Designing a minibinder against a GIY-YIG nuclease family protein

A tryptophan stands out from one helix of our target, a GIY-YIG nuclease family protein from Pseudomonadota, with leucines and arginines for neighbours. What should an 86-residue minibinder offer such a surface? Every structure and binding effect here is computed rather than measured.

Target: MSQWVRRSHFQKRTRHLYALVFDQERAVYIGQTVNPKQRASQHRASAGGWLRPHRMVLLEAIVGTYVQAEEREYVWRWVAHIKGWRVYVQPPNVMVDLGRRMGLLRRLEAWRTRWIVGWPVSRA

Starting binder: MADNREFSSEEEALDAILAHYESDPGMMRVLRKYAGSGSARELLREIHLYFVKNYGIDPSDYDRFMASFTPSDLEQLQELARKAAQ

Structure prediction before any mutation:
């Protein structure tokens, strides 16, 4: 049982980085999932979800482990910040603290990601 | 929120960064070229130029790019370059 769960978390899978976009607030929540449709439904649920209008925008897909996708979440939070968007981490409006302790790797990767992938949230 | 990824030592953090960039030969060449011989800000400038040249990105972001890194980031960057040359 526990061996199964550990292997699943370390296996390379297609994992989707996404933004929930709150257009009226110029804000996003950044997440990752193997199943975007299911995750979108969870985010709309009254328990633990967001109770105000939002739309899901897919940012990128990676073939990677859970930890690799989690690292991309942090990178995308910084990308959102440098594009001038508020970044939520939990309902209803708890904002991330992006202070100066973001770390060298995440800063480099955020700039690279912004330039290579772009910021599709602005249009979509 | 502060950086919530924690390592048991700075060396472990630098090793993780280096392992990440091992799949990017251009970045590795930049790091090795400047190991121990230049300032961290000069190395950061060269990384920006690598991103402009290799990815065709608009150079007008230069000032914002350079200003987004802290003194601690620059110290890490210089040590990362030294490790890349080993």

That tryptophan is the target's W111. At the start, binder residues 61, 64, 65 and 68 gather around it, while binder helices 1 and 5 meet the target's L105 and L104, respectively. Each step makes replacements in the binder and is compared with the current lead, the best design so far.

Step 1. Claim: the D3->Q + D61->F + T70->Q variant is a better predicted binder than the start. Agree or disagree? Prediction: disagree; it is about equal. All three are loop positions, and 3 and 70 are peripheral. F61 gives up the aspartate's salt bridge to target R114 but lies against target W115 as well as W111. Packing may offset the lost charge pair, though the replacements cannot be separated. The starting design stays.

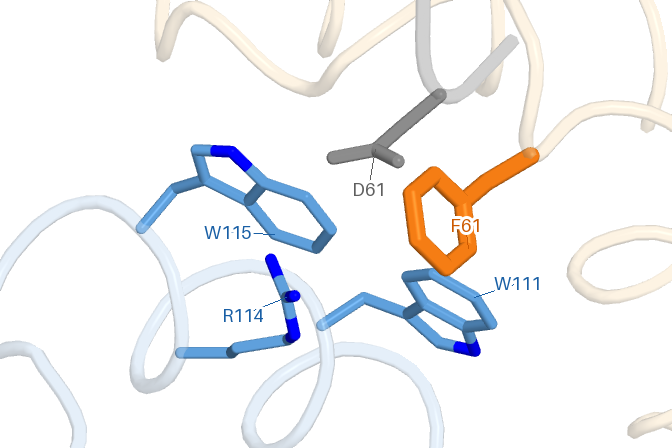
D61->F beside target W111, R114 and W115, with the old side chain gray, the new one orange and target residues blue. The close-ups each come from a single predicted structure, whose polar contacts are dashed; the text follows the consensus of the predictions, so the two can differ.

Step 2. True or false: F51->Y strengthens predicted binding. Prediction: true, and by a lot. In helix 3, F51 only grazes target L108 and R112. The binder shifts, Y51 settles against target R112 and W115, and binder I47 reaches target L108. A ring with a polar tip plausibly suits this partly charged surface, although the new hydroxyl shows no hydrogen bond to the target. This becomes the current lead.

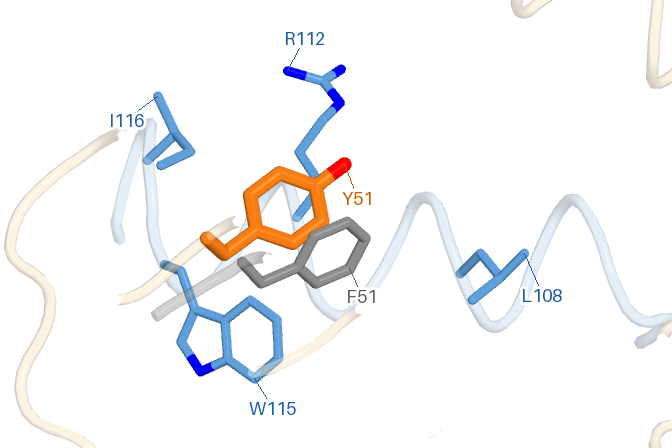
F51->Y with target L108, R112, W115 and I116.

Step 3. If we introduce H20->R + H48->L + L77->R, does predicted binding go down? Prediction: yes, it drops sharply. In the current lead, H20 (helix 1) hydrogen-bonds to target E109, H48 (helix 3) rests on target W115, and L77 (helix 5) meets target L104. The variant has no reliable placement. A charge facing a leucine is one suspect, but no single replacement can be blamed.

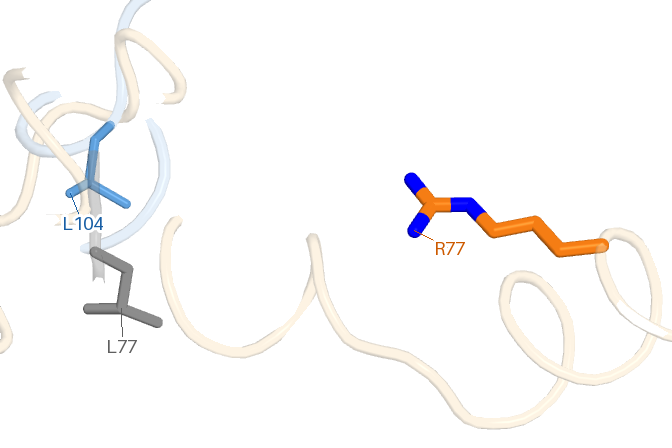
L77->R near target L104, with the variant laid onto the earlier design's pose.

Step 4. How does predicted affinity change with S68->A? Prediction: it falls steeply. This loop serine hydrogen-bonds to target W111 and, through a backbone contact, to target R107. Alanine still touches W111, but both bonds disappear and the binder moves. The small hydroxyl probably helps hold the loop in position, so we keep serine.

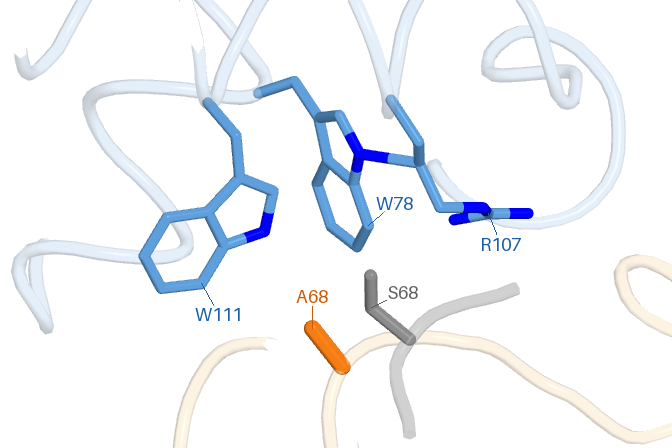
S68->A with target W78, R107 and W111.

Step 5. Suppose we introduce D61->S. What happens to predicted binding? Prediction: it decreases greatly. D61 forms a salt bridge with target R114, hydrogen-bonds to W115 and packs against both W111 and W115. Serine retains only the W111 contact, and binder H48 and Y51 also leave W115. Serine seemingly offers neither the aspartate's charge nor the broad surface that phenylalanine supplies in step 1. D61 stays.

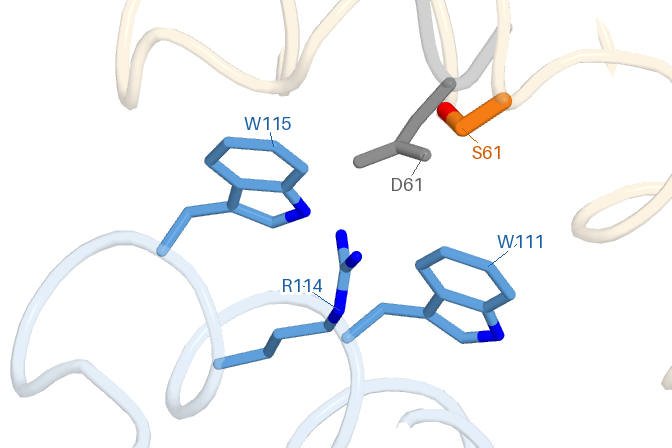
D61->S with target W111, R114 and W115.

Step 6. Is S68->M + F69->E + L77->A positive, negative or null for predicted affinity? Prediction: strongly negative, most likely. No dependable pose emerges. In the current lead, the loop residue F69 covers target L104, L108, R107 and W111, and a carboxylate would be a poor substitute on that largely greasy patch. Yet the serine hydroxyl and the L77 side chain, which meets target L104, are lost too, so the cause remains open.

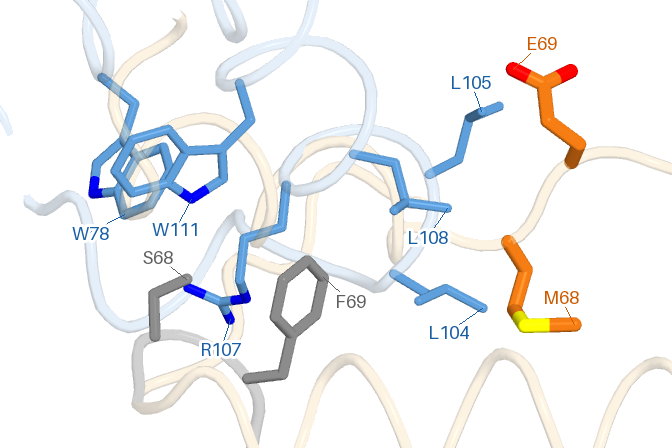
F69->E and S68->M near target L104, R107, L108 and W111, with the variant laid onto the earlier design's pose.

Step 7. Claim: the L80->F variant is predicted to outperform the current lead. Agree or disagree? Prediction: disagree; it binds worse. L80, in helix 5, just brushes target L104. The larger ring reaches target L105, but the binder shifts and its H20 and Y21 lose their packing on that leucine. The added bulk appears to displace useful contacts, and we retain L80.

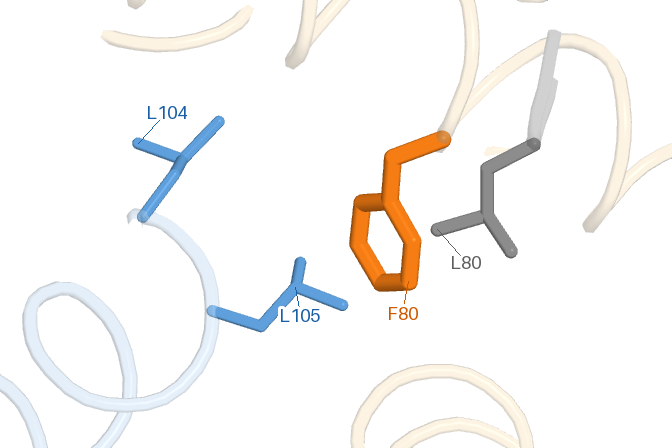
L80->F with target L104 and L105.

Step 8. True or false: D73->Q improves predicted binding. Prediction: true, it improves. D73, in helix 5, has a salt bridge to target R107 and a hydrogen bond to the backbone of L104. Glutamine instead hydrogen-bonds to the target's M102 backbone and to R107, against which it also packs. As the pose adjusts, binder Y21 regains a hydrogen bond to target E109. A longer, neutral amide may fit here better than a short acid. Q73 joins Y51 in the current lead.

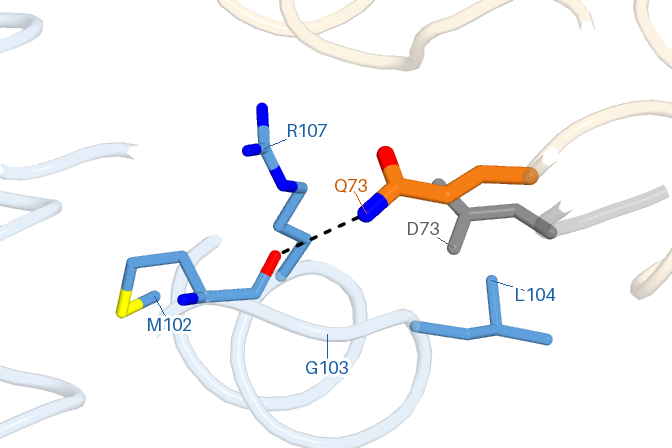
D73->Q with target M102, G103, L104 and R107.

Step 9. If we make Y21->L, does predicted binding go down? Prediction: yes, a long way. From helix 1, Y21 lies across target L105, L108 and E109 and hydrogen-bonds to the glutamate. Leucine scarcely reaches L105, and binder I17 loses target L104. The ring's coverage probably matters, since step 2 succeeds even while losing that hydrogen bond. Tyrosine stays.

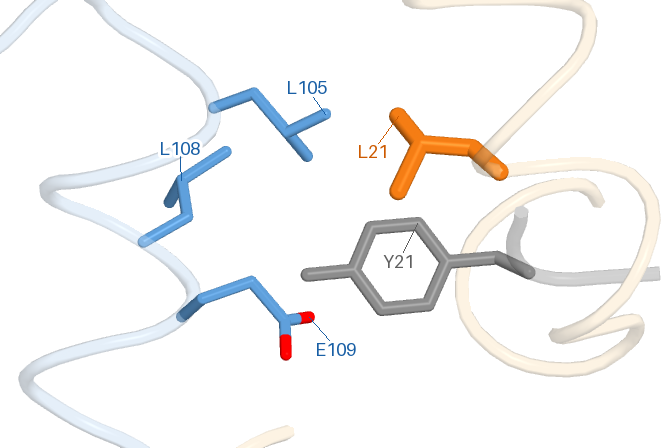
Y21->L with target L105, L108 and E109.

Step 10. What change in predicted affinity follows from Y51->L? Prediction: a large fall. In the current lead, Y51 rests against target R112 and I116. Leucine loses both and makes only glancing contact with target W111, while binder Y21 comes away from target E109. Hydrophobicity alone seems insufficient at position 51, perhaps because leucine lacks the reach and flat face of tyrosine. We keep Y51.

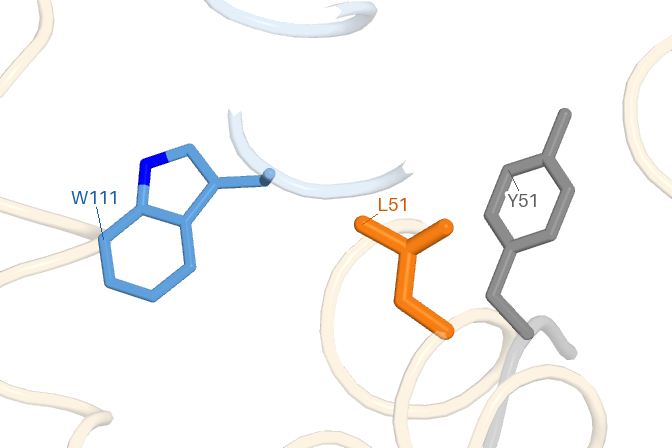
Y51->L near target W111, with the old binder laid onto the new pose.

Step 11. Suppose we make D61->E. What happens to predicted binding? Prediction: it stays roughly where it is. D61 now pairs with target K83 and R114 and packs on W115. Glutamate keeps the R114 salt bridge and touches W111, but gives up K83 and W115. Either acid can apparently serve R114, and the surrounding gains and losses seem to cancel. The current lead is unchanged.

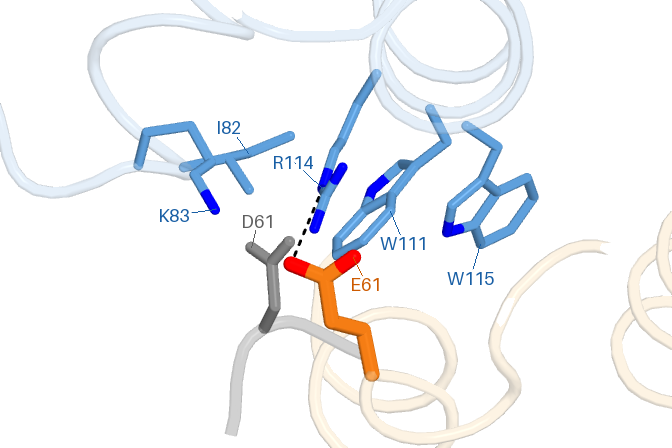
D61->E with target K83, W111, R114 and W115.

Step 12. Would you rate Y51->W positive, negative or null for predicted affinity? Prediction: null, most likely. Tryptophan spreads over target L108, W111, R112 and W115, but leaves I116, and binder L44 and H48 lose target W111. Wider contact brings no clear gain. Taken with phenylalanine and leucine, this suggests a preference for a large aromatic bearing a polar group. Tyrosine remains.

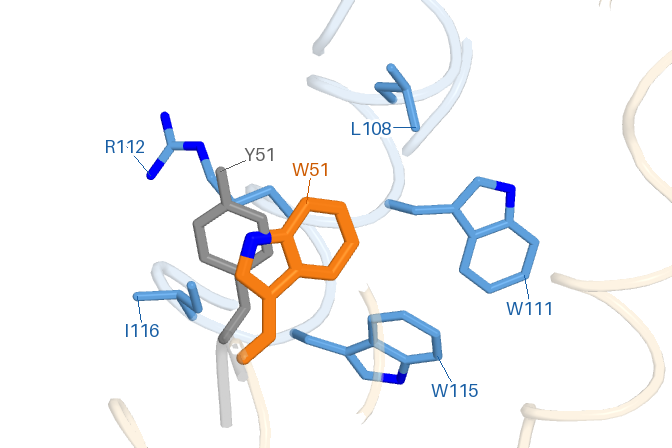
Y51->W with target L108, W111, R112, W115 and I116.

Step 13. Claim: H20->F gives a better predicted binder than the current lead. Agree or disagree? Prediction: disagree; binding is weaker. Phenylalanine packs against target L105 and E109 as histidine does, but cannot hydrogen-bond to the glutamate. Binder Y21 loses its bond to E109 as well. Leaving that carboxylate without these partners is the likely cost, so H20 stays.

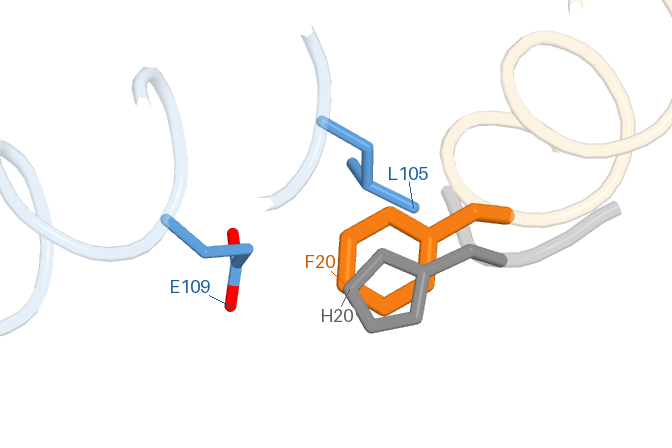
H20->F with target L105 and E109.

Step 14. True or false: I57->L + F65->R + F69->Y strengthens predicted binding. Prediction: false; it becomes much weaker. The loop residue I57 only skims target W115, whereas F65, in helix 4, sits against target I82, A110, W111 and R114, and F69 covers the nearby leucines. Arginine at 65 could disrupt packing and repel R114. However, the variant's placement is too uncertain to show this, and none of the replacements is tested alone.

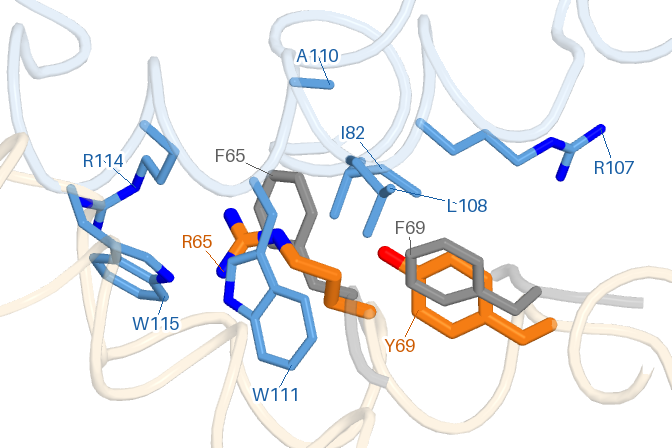
F69->Y and F65->R near target I82, L108, W111 and R114, with the variant laid onto the earlier design's pose.

Step 15. If we introduce Y51->L + S68->D + F69->L, does predicted binding go down? Prediction: yes, severely. No trustworthy pose is found. Y51->L is already very costly alone, so we learn little about its companions. S68 currently touches target W78 and R107, and F69 spans target L104, R107, L108 and W111; adding a charge and removing a ring there may do further harm. The current lead stands.

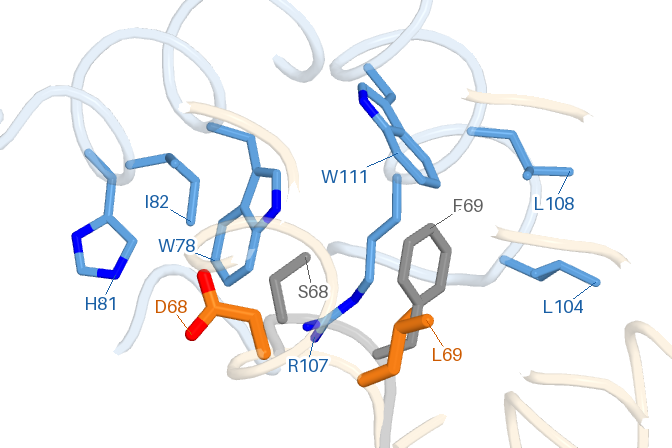
S68->D and F69->L near target W78, L104, R107, L108 and W111, with the variant laid onto the earlier design's pose.

Step 16. How does predicted affinity respond to L49->R + D61->E + R64->M? Prediction: it rises. Position 49, in helix 3, has no lasting target contact before or after. E61 keeps the salt bridge to target R114 and hydrogen-bonds to W115. In helix 4, R64 hydrogen-bonds to the target's I82 backbone but sits near the positive K83; M64 instead packs on target W111. Relieving repulsion while covering the tryptophan is a plausible explanation, but only D61->E has been isolated, and it changes little alone. All three enter the current lead.

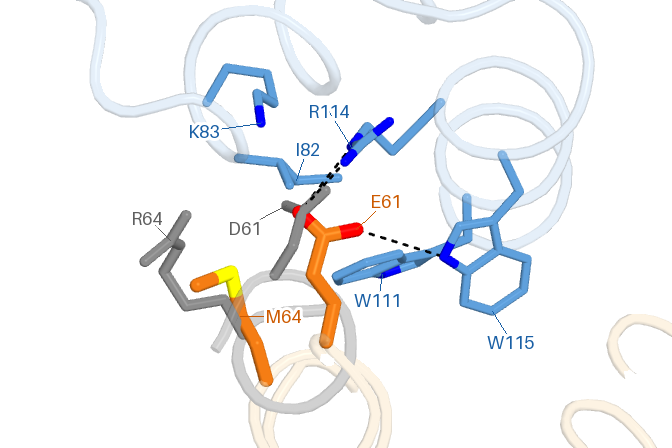
D61->E and R64->M with target I82, K83, W111, R114 and W115.

Step 17. Suppose we introduce I17->K. What happens to predicted binding? Prediction: it decreases. I17, in helix 1, nestles against target L104 and L105. Lysine holds only L105, and in the shifted pose binder H20 and Y21 lose that leucine, with Y21 also leaving target L108. A charged side chain probably unsettles this hydrophobic cluster, so I17 stays.

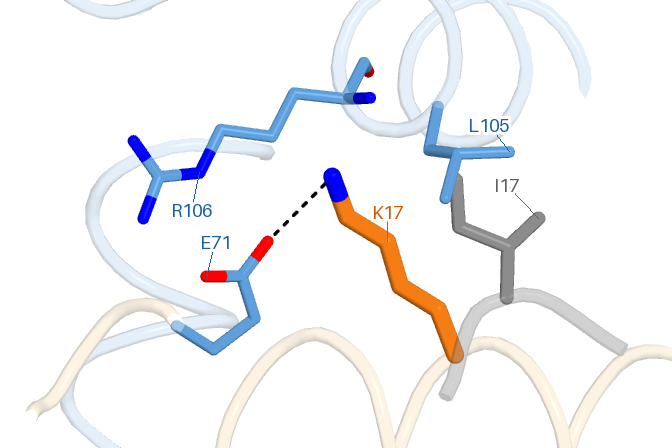
I17->K near target E71, L105 and R106, with the old binder laid onto the new pose.

The best design overall comes from step 16 and carries L49->R + F51->Y + D61->E + R64->M + D73->Q. It is predicted to bind far better than the start, with a confidently modelled interface.

Final binder: MADNREFSSEEEALDAILAHYESDPGMMRVLRKYAGSGSARELLREIHRYYVKNYGIDPSEYDMFMASFTPSQLEQLQELARKAAQ

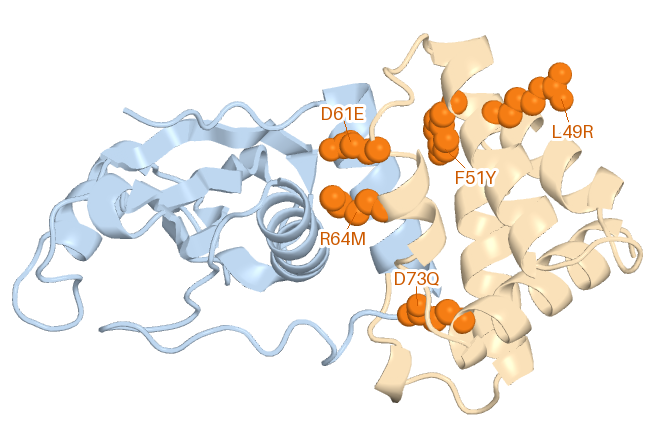
The whole final complex, with the target pale blue, the binder pale orange and side chains that differ from the start as orange spheres.

So what does this target want? The predictions favor hydrophobic cover for its L104, L105 and L108, supplied by binder I17, Y21, F69 and L77, with H20 and Y21 offering hydrogen bonds to target E109. Around target W111 and W115, they favor tyrosine or tryptophan at binder position 51, a small hydroxyl at 68 and an acid at 61 facing target R114. Binder M64 and F65 complete that packing, though neither is tested alone, just as F69 and L77 are not. At binder position 73, glutamine is favored over aspartate for meeting target R107 and the M102 backbone.

The predictions argue against swapping binder Y21 or Y51 for leucine, removing the hydrogen-bonding groups at 20 or 68, and trading the acid at 61 for serine. They also disfavor lysine at 17 and phenylalanine at 80, both of which disturb the packing around target L105.